The target was a mannosyl-glycoprotein endo-beta-N-acetylglucosamidase-like domain-containing protein from Flavobacteriales.

Target sequence: MRVWILFLTILWVLPSYAGDTIKAAEDNQVPELTIANVKKVLKEEKILFPEIVLRQAITETGWFKCTNCSLSRNNIFGFYYKKKYLVFDNWVECVRYYKRWQGRHYVNGDYYAFLKKVGYATNPRYIEDLKAIKLDKK

Starting antibody Fv, with heavy (HC) and light (LC) chains each numbered sequentially: VH: EVQLVQSGAEVKKPGESLRISCKGSGYDFTKHSITWVRQMPGKGLEWMGRIIPKLLYTNYSPSFQGHVTISADKSISTAYLQWSSLKASDTAMYYCARDISGRSSVLAYWGQGTLVTVSS VL: DIQMTQSPSSLSASVGDRVTITCRASQSIDNYLNWYQQKPGKAPKLLIYAASKLQSGVPSRFSGSGSGTDFTLTISSLQPEDFATYYCQQNVVIEPLTFGQGTKVEIK

All structures and outcomes were computed, with each variant judged on its predicted interface and none on a laboratory measurement.

## Variant 1: HC 32 and 102

HC His32Leu with HC Gly102Gln was predicted to impair binding relative to the starting design, the first parent. Both original residues lay at the edge of the interface. Leu32 only grazed target Asp89, and Gln102 brushed more of the target than glycine had without forming a firm contact. The pose shifted, HC Ser101 and Ser104 lost their hydrogen bonds to target Asp27 and Glu93, and HC Arg103 approached the like-charged target Arg96.

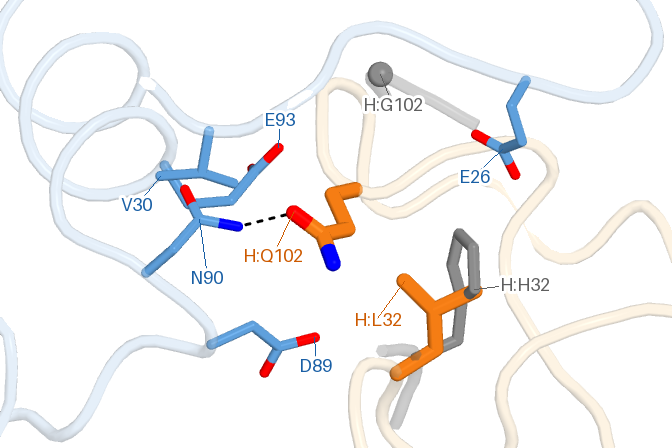
HC His32Leu and Gly102Gln near target Glu26, Val30, Asp89, Asn90 and Glu93, with old side chains gray, new ones orange and target residues blue. Dashes in these pictures mark polar contacts in a single prediction; the text follows the consensus of the predictions, so the two can differ.

## Variant 2: HC 33 and 102

Combining HC Ser33Thr and HC Gly102Val was predicted to be very harmful. In the parent, Ser33 hydrogen-bonded to target Asp89 through both side chain and backbone. The variant could not be placed reliably on the target. Both new residues branch close to the backbone and may have caused crowding, but their effects could not be separated.

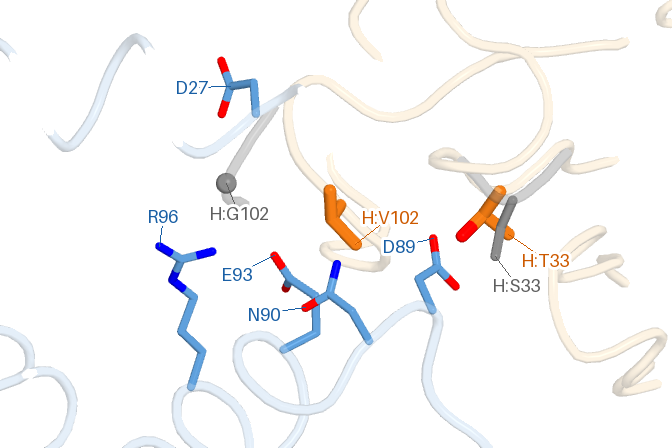
HC Ser33Thr and Gly102Val laid onto the parent's pose, near target Asp27, Asp89, Asn90, Glu93 and Arg96.

## Variant 3: HC 33

HC Ser33Gly alone was predicted to impair binding severely, and no dependable complex emerged. Glycine removed the CDR-H1 hydroxyl that had bonded to target Asp89 and probably loosened the backbone. Together with the threonine result, this suggested that the site suited a small, unbranched hydrogen-bond donor.

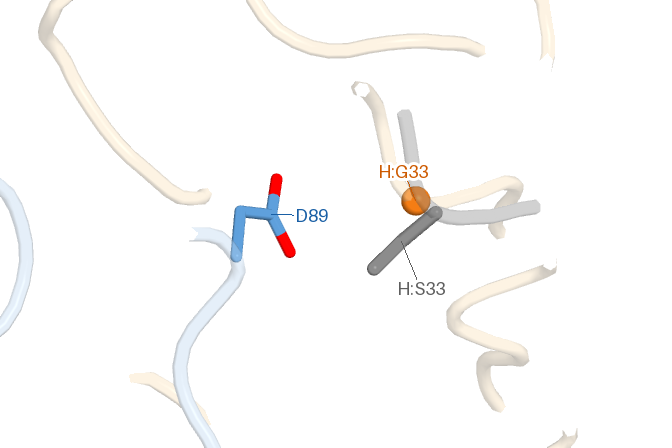
HC Ser33Gly beside target Asp89.

## Variant 4: HC 102 and 104

A large loss of binding was predicted for HC Gly102Pro with HC Ser104Pro. Ser104 had hydrogen-bonded to target Glu93 and, through its backbone, to target Arg100. Proline has no hydroxyl or backbone NH and restricts loop shape, so either mutation could have distorted CDR-H3. The variant's placement was uncertain.

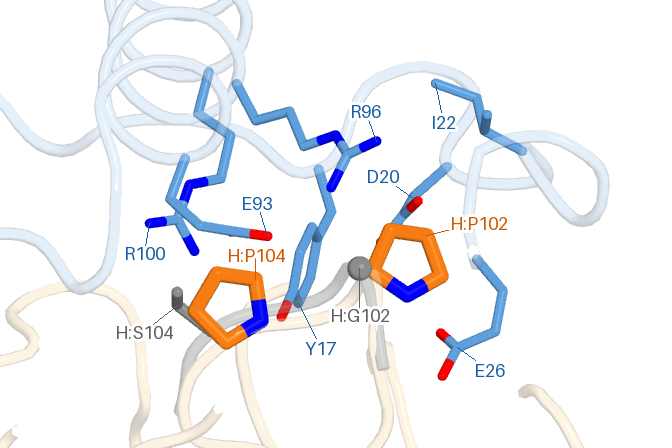
HC Gly102Pro and Ser104Pro with target Tyr17, Asp20, Ile22, Glu26, Glu93, Arg96 and Arg100.

## Variant 5: HC 55

HC Leu55Trp, in CDR-H2, was predicted to be highly harmful. The leucine had rested lightly against target Ser72, Asn74, Val87 and Phe88, whereas the variant had no trustworthy bound arrangement. Those light contacts evidently did not imply room for the much larger indole ring.

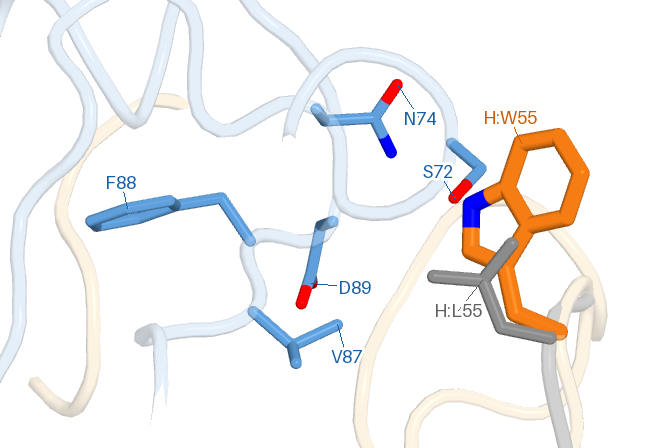
HC Leu55Trp laid onto the parent's pose, near target Ser72, Asn74, Val87, Phe88 and Asp89.

## Variant 6: HC 102

HC Gly102Arg was predicted to improve binding, and this variant became the parent. Where glycine had only skimmed target Glu93 and Arg96, arginine formed a salt bridge with target Glu44, hydrogen-bonded to the backbone of target Glu26 and Gln29, and packed along target Asp27, Gln29 and Val30. Its reach and charged, hydrogen-donating tip probably suited this acidic region in a way that glutamine, valine and proline could not.

The pose shifted, bringing HC Ser101 into a hydrogen bond with the target Asn28 backbone. The gain came despite lost contacts between CDR-H2 and target Val87, and the loss of the backbone bond from HC Ser33 to target Asp89.

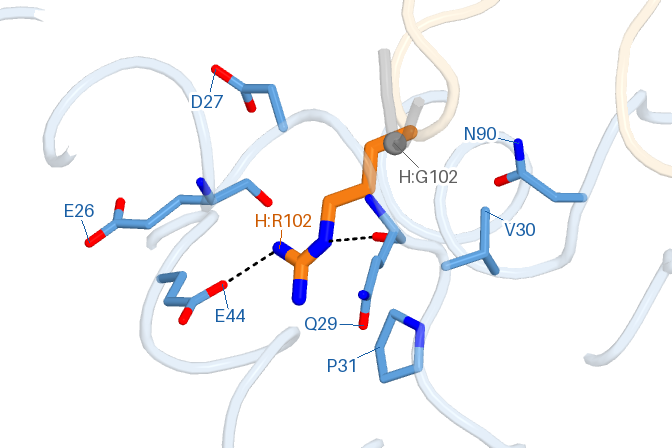
HC Gly102Arg, with the old binder laid onto the new pose, among target Glu26, Asp27, Gln29, Val30, Pro31, Glu44 and Asn90.

## Variant 7: LC 32 and 54

LC Tyr32His with LC Leu54Arg was predicted to impair binding greatly. Tyr32 had packed against target Arg96, while Leu54 had no persistent contact. Histidine offers a smaller ring, and arginine might have disturbed CDR-L2, but with no reliable complex neither explanation could be checked.

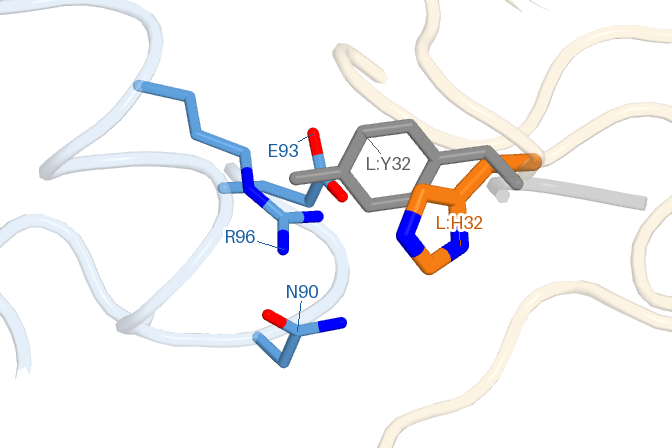
LC Tyr32His near target Asn90, Glu93 and Arg96.

## Variant 8: HC 100, LC 53 and 94

HC Ile100Arg, LC Lys53Arg and LC Ile94Leu were together predicted to be harmless, with no real gain, so the parent was kept. Leu94 preserved the packing against target Phe88 and Tyr97, as might be expected of a similar hydrophobic residue. HC Arg100 stayed peripheral, like the isoleucine. LC Arg53 newly reached target Lys23, although like charges probably offset that packing.

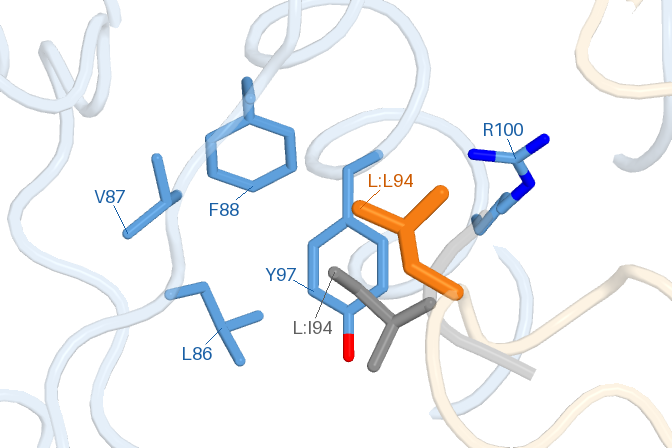
LC Ile94Leu with target Leu86, Val87, Phe88, Tyr97 and Arg100.

## Variant 9: HC 57, LC 30 and 49

The combination of HC Tyr57Trp, LC Asp30Glu and LC Tyr49Lys was predicted to be very harmful. Tyr57 had packed on target Val87, Asp30 had formed a salt bridge with target Arg100, and the framework residue Tyr49 had made no lasting contact. Extra bulk, a longer acid or the new positive charge could each have been responsible, and the variant's position was too uncertain to tell.

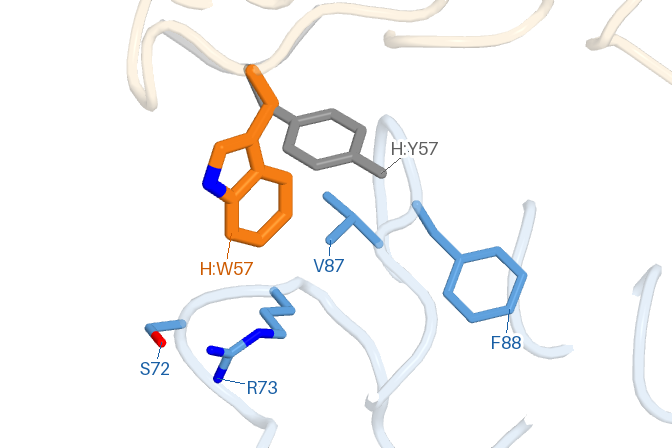
HC Tyr57Trp laid onto the parent's pose, near target Ser72, Arg73, Val87 and Phe88.

## Variant 10: HC 101 and LC 52

HC Ser101Leu with LC Ser52Asn was predicted to impair binding. Leucine packed against target Asp27 but could not replace the serine's hydrogen bond to the target Asn28 backbone. LC position 52 had no stable contact in either form. The pose moved, restoring CDR-H2 contacts with target Val87 while HC Arg102 left target Val30. Loss of the hydroxyl was the likelier cause.

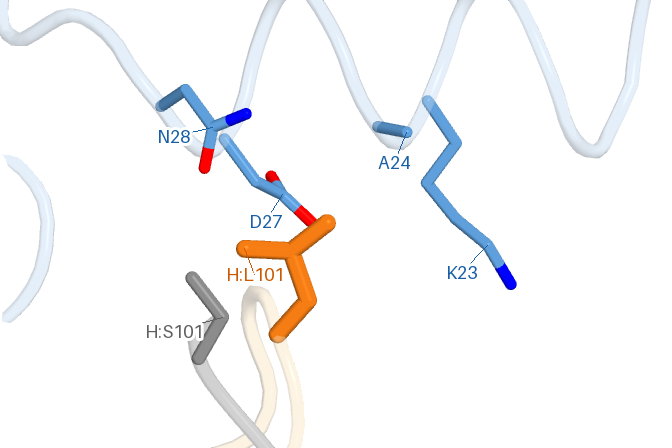
HC Ser101Leu, with the old binder laid onto the new pose, near target Lys23, Ala24, Asp27 and Asn28.

## Variant 11: HC 52 and 102

Severe impairment of binding was predicted for HC Ile52Trp with HC Arg102Asn, which gave no credible complex. Short, neutral asparagine could not reproduce the salt bridge to target Glu44. Tryptophan may also have crowded target Asp89, against which the isoleucine had packed.

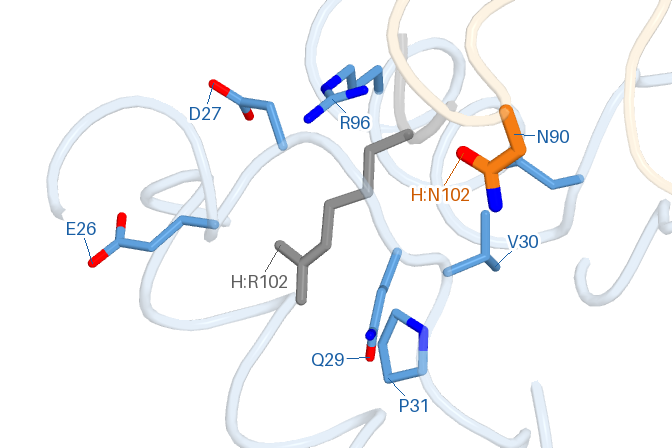
HC Arg102Asn laid onto the parent's pose, among target Glu26, Asp27, Gln29, Val30, Pro31, Asn90 and Arg96.

## Variant 12: LC 32, 52 and 53

LC Tyr32Glu, LC Ser52Asn and LC Lys53Arg were predicted to be helpful, and all passed into the new parent. Glu32 replaced ring packing on target Arg96 with a salt bridge, an opportunity that histidine had not offered. Arg53 gained packing against target Ile22, while Asn52 still had no steady partner. The charge pairing was a plausible source of the gain, though no variant isolated it.

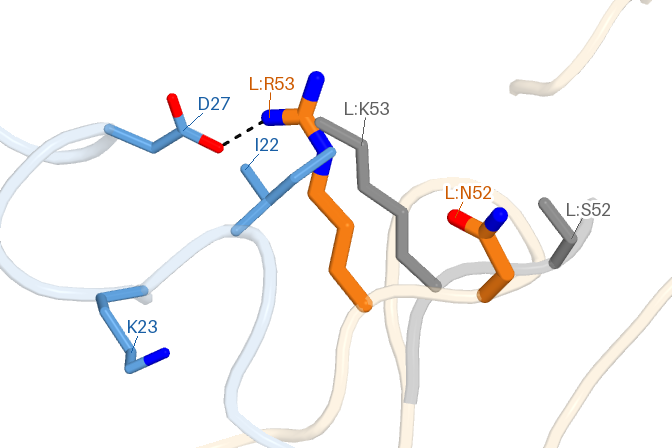
LC Ser52Asn and Lys53Arg near target Ile22, Lys23 and Asp27.

## Variant 13: LC 49 and 53

LC Tyr49Lys with LC Arg53Pro was predicted to be strongly harmful. In this parent, Tyr49 packed on target Ala24 and Arg53 on target Ile22, and neither replacement held the target. The pose shifted and CDR-H3 lost contacts with target Asn28, Gln29 and Asn90, suggesting that this LC surface helped to position the HC loop.

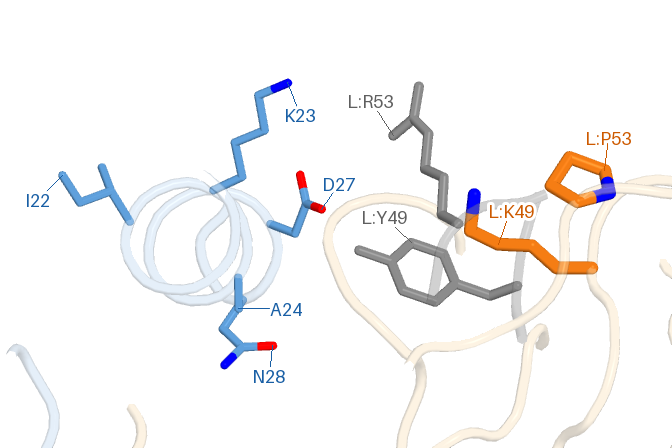
LC Tyr49Lys and Arg53Pro near target Ile22, Lys23, Ala24, Asp27 and Asn28.

## Variant 14: HC 101 and 104

HC Ser101Thr with HC Ser104Ala was predicted to leave binding essentially unchanged and was not carried forward. Unlike leucine, threonine kept the hydrogen bond to the target Asn28 backbone, and it packed on target Asn28 and Gln29. Ala104 lost the serine's hydrogen bonds to target Asp89 and Glu93 but still packed on both. Small size may have sufficed there, or the mutations may have offset each other.

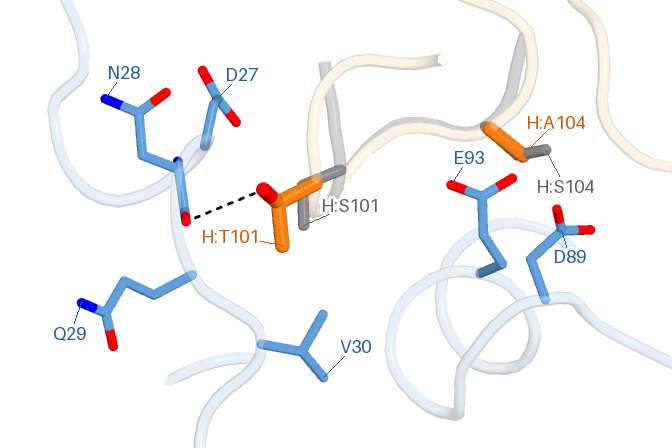
HC Ser101Thr and Ser104Ala with target Asp27, Asn28, Gln29, Val30, Asp89 and Glu93.

## Variant 15: HC 52 and 102

HC Ile52Phe with HC Arg102Lys was predicted to impair binding sharply. The antibody adopted a different pose, with Phe52 against target Asn28 to Pro31 instead of Asp89. Lys102 made only a backbone hydrogen bond to target Asp27, and the salt bridge to target Glu44 disappeared. Positive charge alone may have been insufficient, although the aromatic ring could equally have driven the rearrangement.

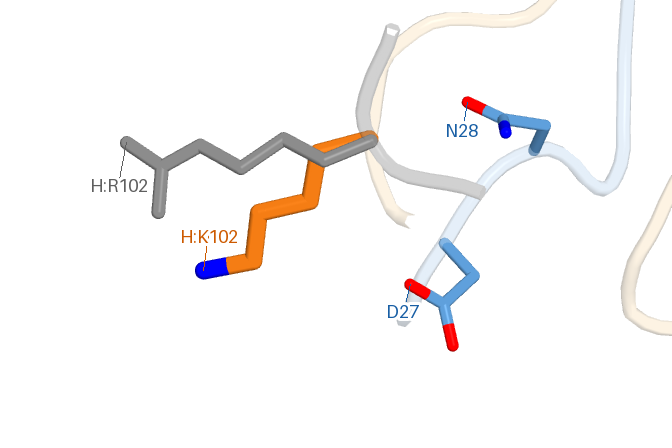
HC Arg102Lys, with the old binder laid onto the new pose, near target Asp27 and Asn28.

## Variant 16: HC 100 and LC 91

HC Ile100Arg with LC Asn91Gly was predicted to improve binding, and the variant replaced the parent. The mutated residues' own contacts did not explain this: Arg100 gave up packing on target Asn28 for a glancing approach, and Gly91 lost a marginal contact with target Arg96. The effect may have been indirect, since HC Ser101 now packed on target Asn28, and HC Arg102 moved from that residue onto target Val30 and Pro31.

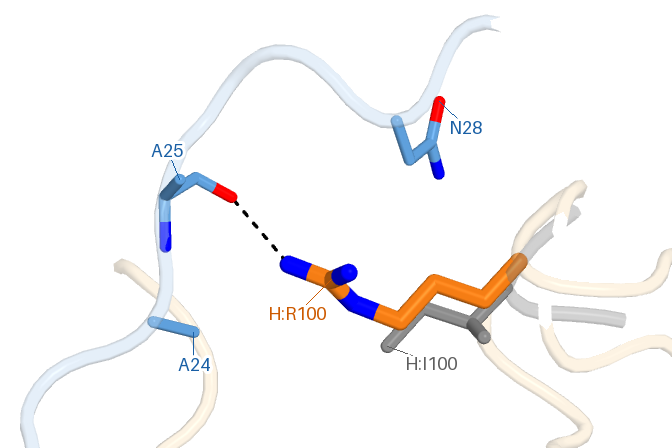
HC Ile100Arg near target Ala24, Ala25 and Asn28.

## Variant 17: LC 29 and 95

LC Ile29Val with LC Glu95Thr was predicted to be very harmful. Ile29 had only grazed target Arg100, and Glu95 and both replacements lacked stable contacts, so direct interactions offered little explanation. Altered support of the loops was possible, as HC Ser101, Arg102 and Ser104 lost hydrogen bonds to target Asn90, Gln29 and Glu93, respectively.

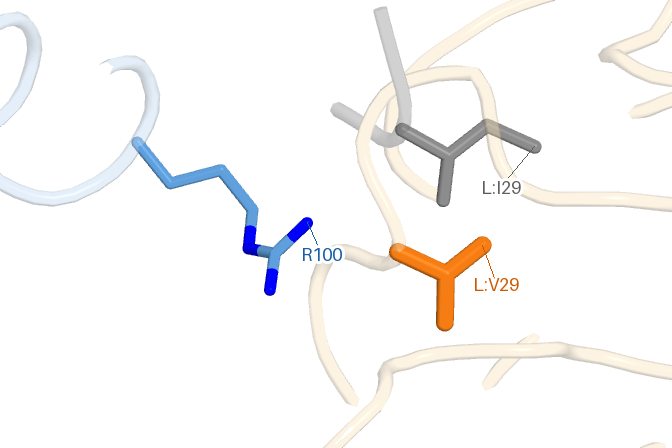
LC Ile29Val near target Arg100.

## What the predictions favored

Variant 16 was the best design, with a confidently modelled interface and much better predicted binding than the start. It carried HC Ile100Arg and Gly102Arg, and LC Tyr32Glu, Ser52Asn, Lys53Arg and Asn91Gly.

Final sequence: VH: EVQLVQSGAEVKKPGESLRISCKGSGYDFTKHSITWVRQMPGKGLEWMGRIIPKLLYTNYSPSFQGHVTISADKSISTAYLQWSSLKASDTAMYYCARDRSRRSSVLAYWGQGTLVTVSS VL: DIQMTQSPSSLSASVGDRVTITCRASQSIDNELNWYQQKPGKAPKLLIYAANRLQSGVPSRFSGSGSGTDFTLTISSLQPEDFATYYCQQGVVIEPLTFGQGTKVEIK

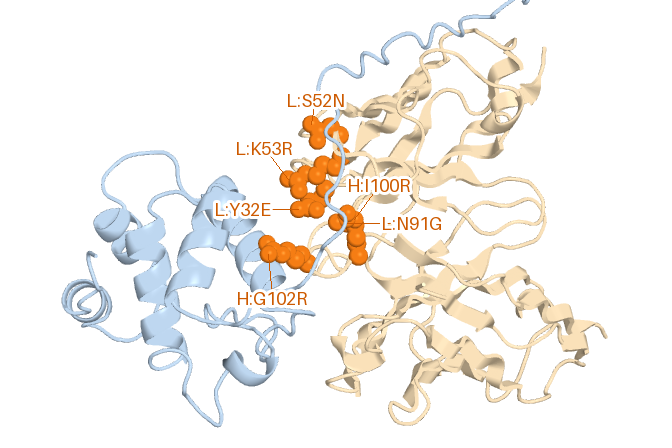
The final complex, with the target pale blue, the binder pale orange and side chains that differ from the start as orange spheres.

The predictions favored matching each charged region of the target. Arginine at HC 102, the only gain isolated to one mutation, reached target Glu44 and lay along target Gln29 to Pro31. Acids at LC 30 and 32 paired with target Arg100 and Arg96. Target Asp89 was held by the HC Ser33 hydroxyl and a salt bridge from HC Arg50.

Between these sites, the favored residues were a small hydroxyl side chain at HC 101, for the target Asn28 backbone, and a small one at HC 104. Hydrophobic LC Val93 and isoleucine or leucine at LC 94 covered target Phe88 and Tyr97. In the final model, LC Tyr49, Asn52 and Leu54 also engaged the stretch from target Asp20 to Ala24.

The predictions disfavored removing the HC 33 hydroxyl and placing tryptophan at HC 55. Less certainly, because they came in combinations, they argued against larger aromatics at HC 52 and 57, proline in CDR-H3, lysine at LC 49 and replacement of HC Arg102.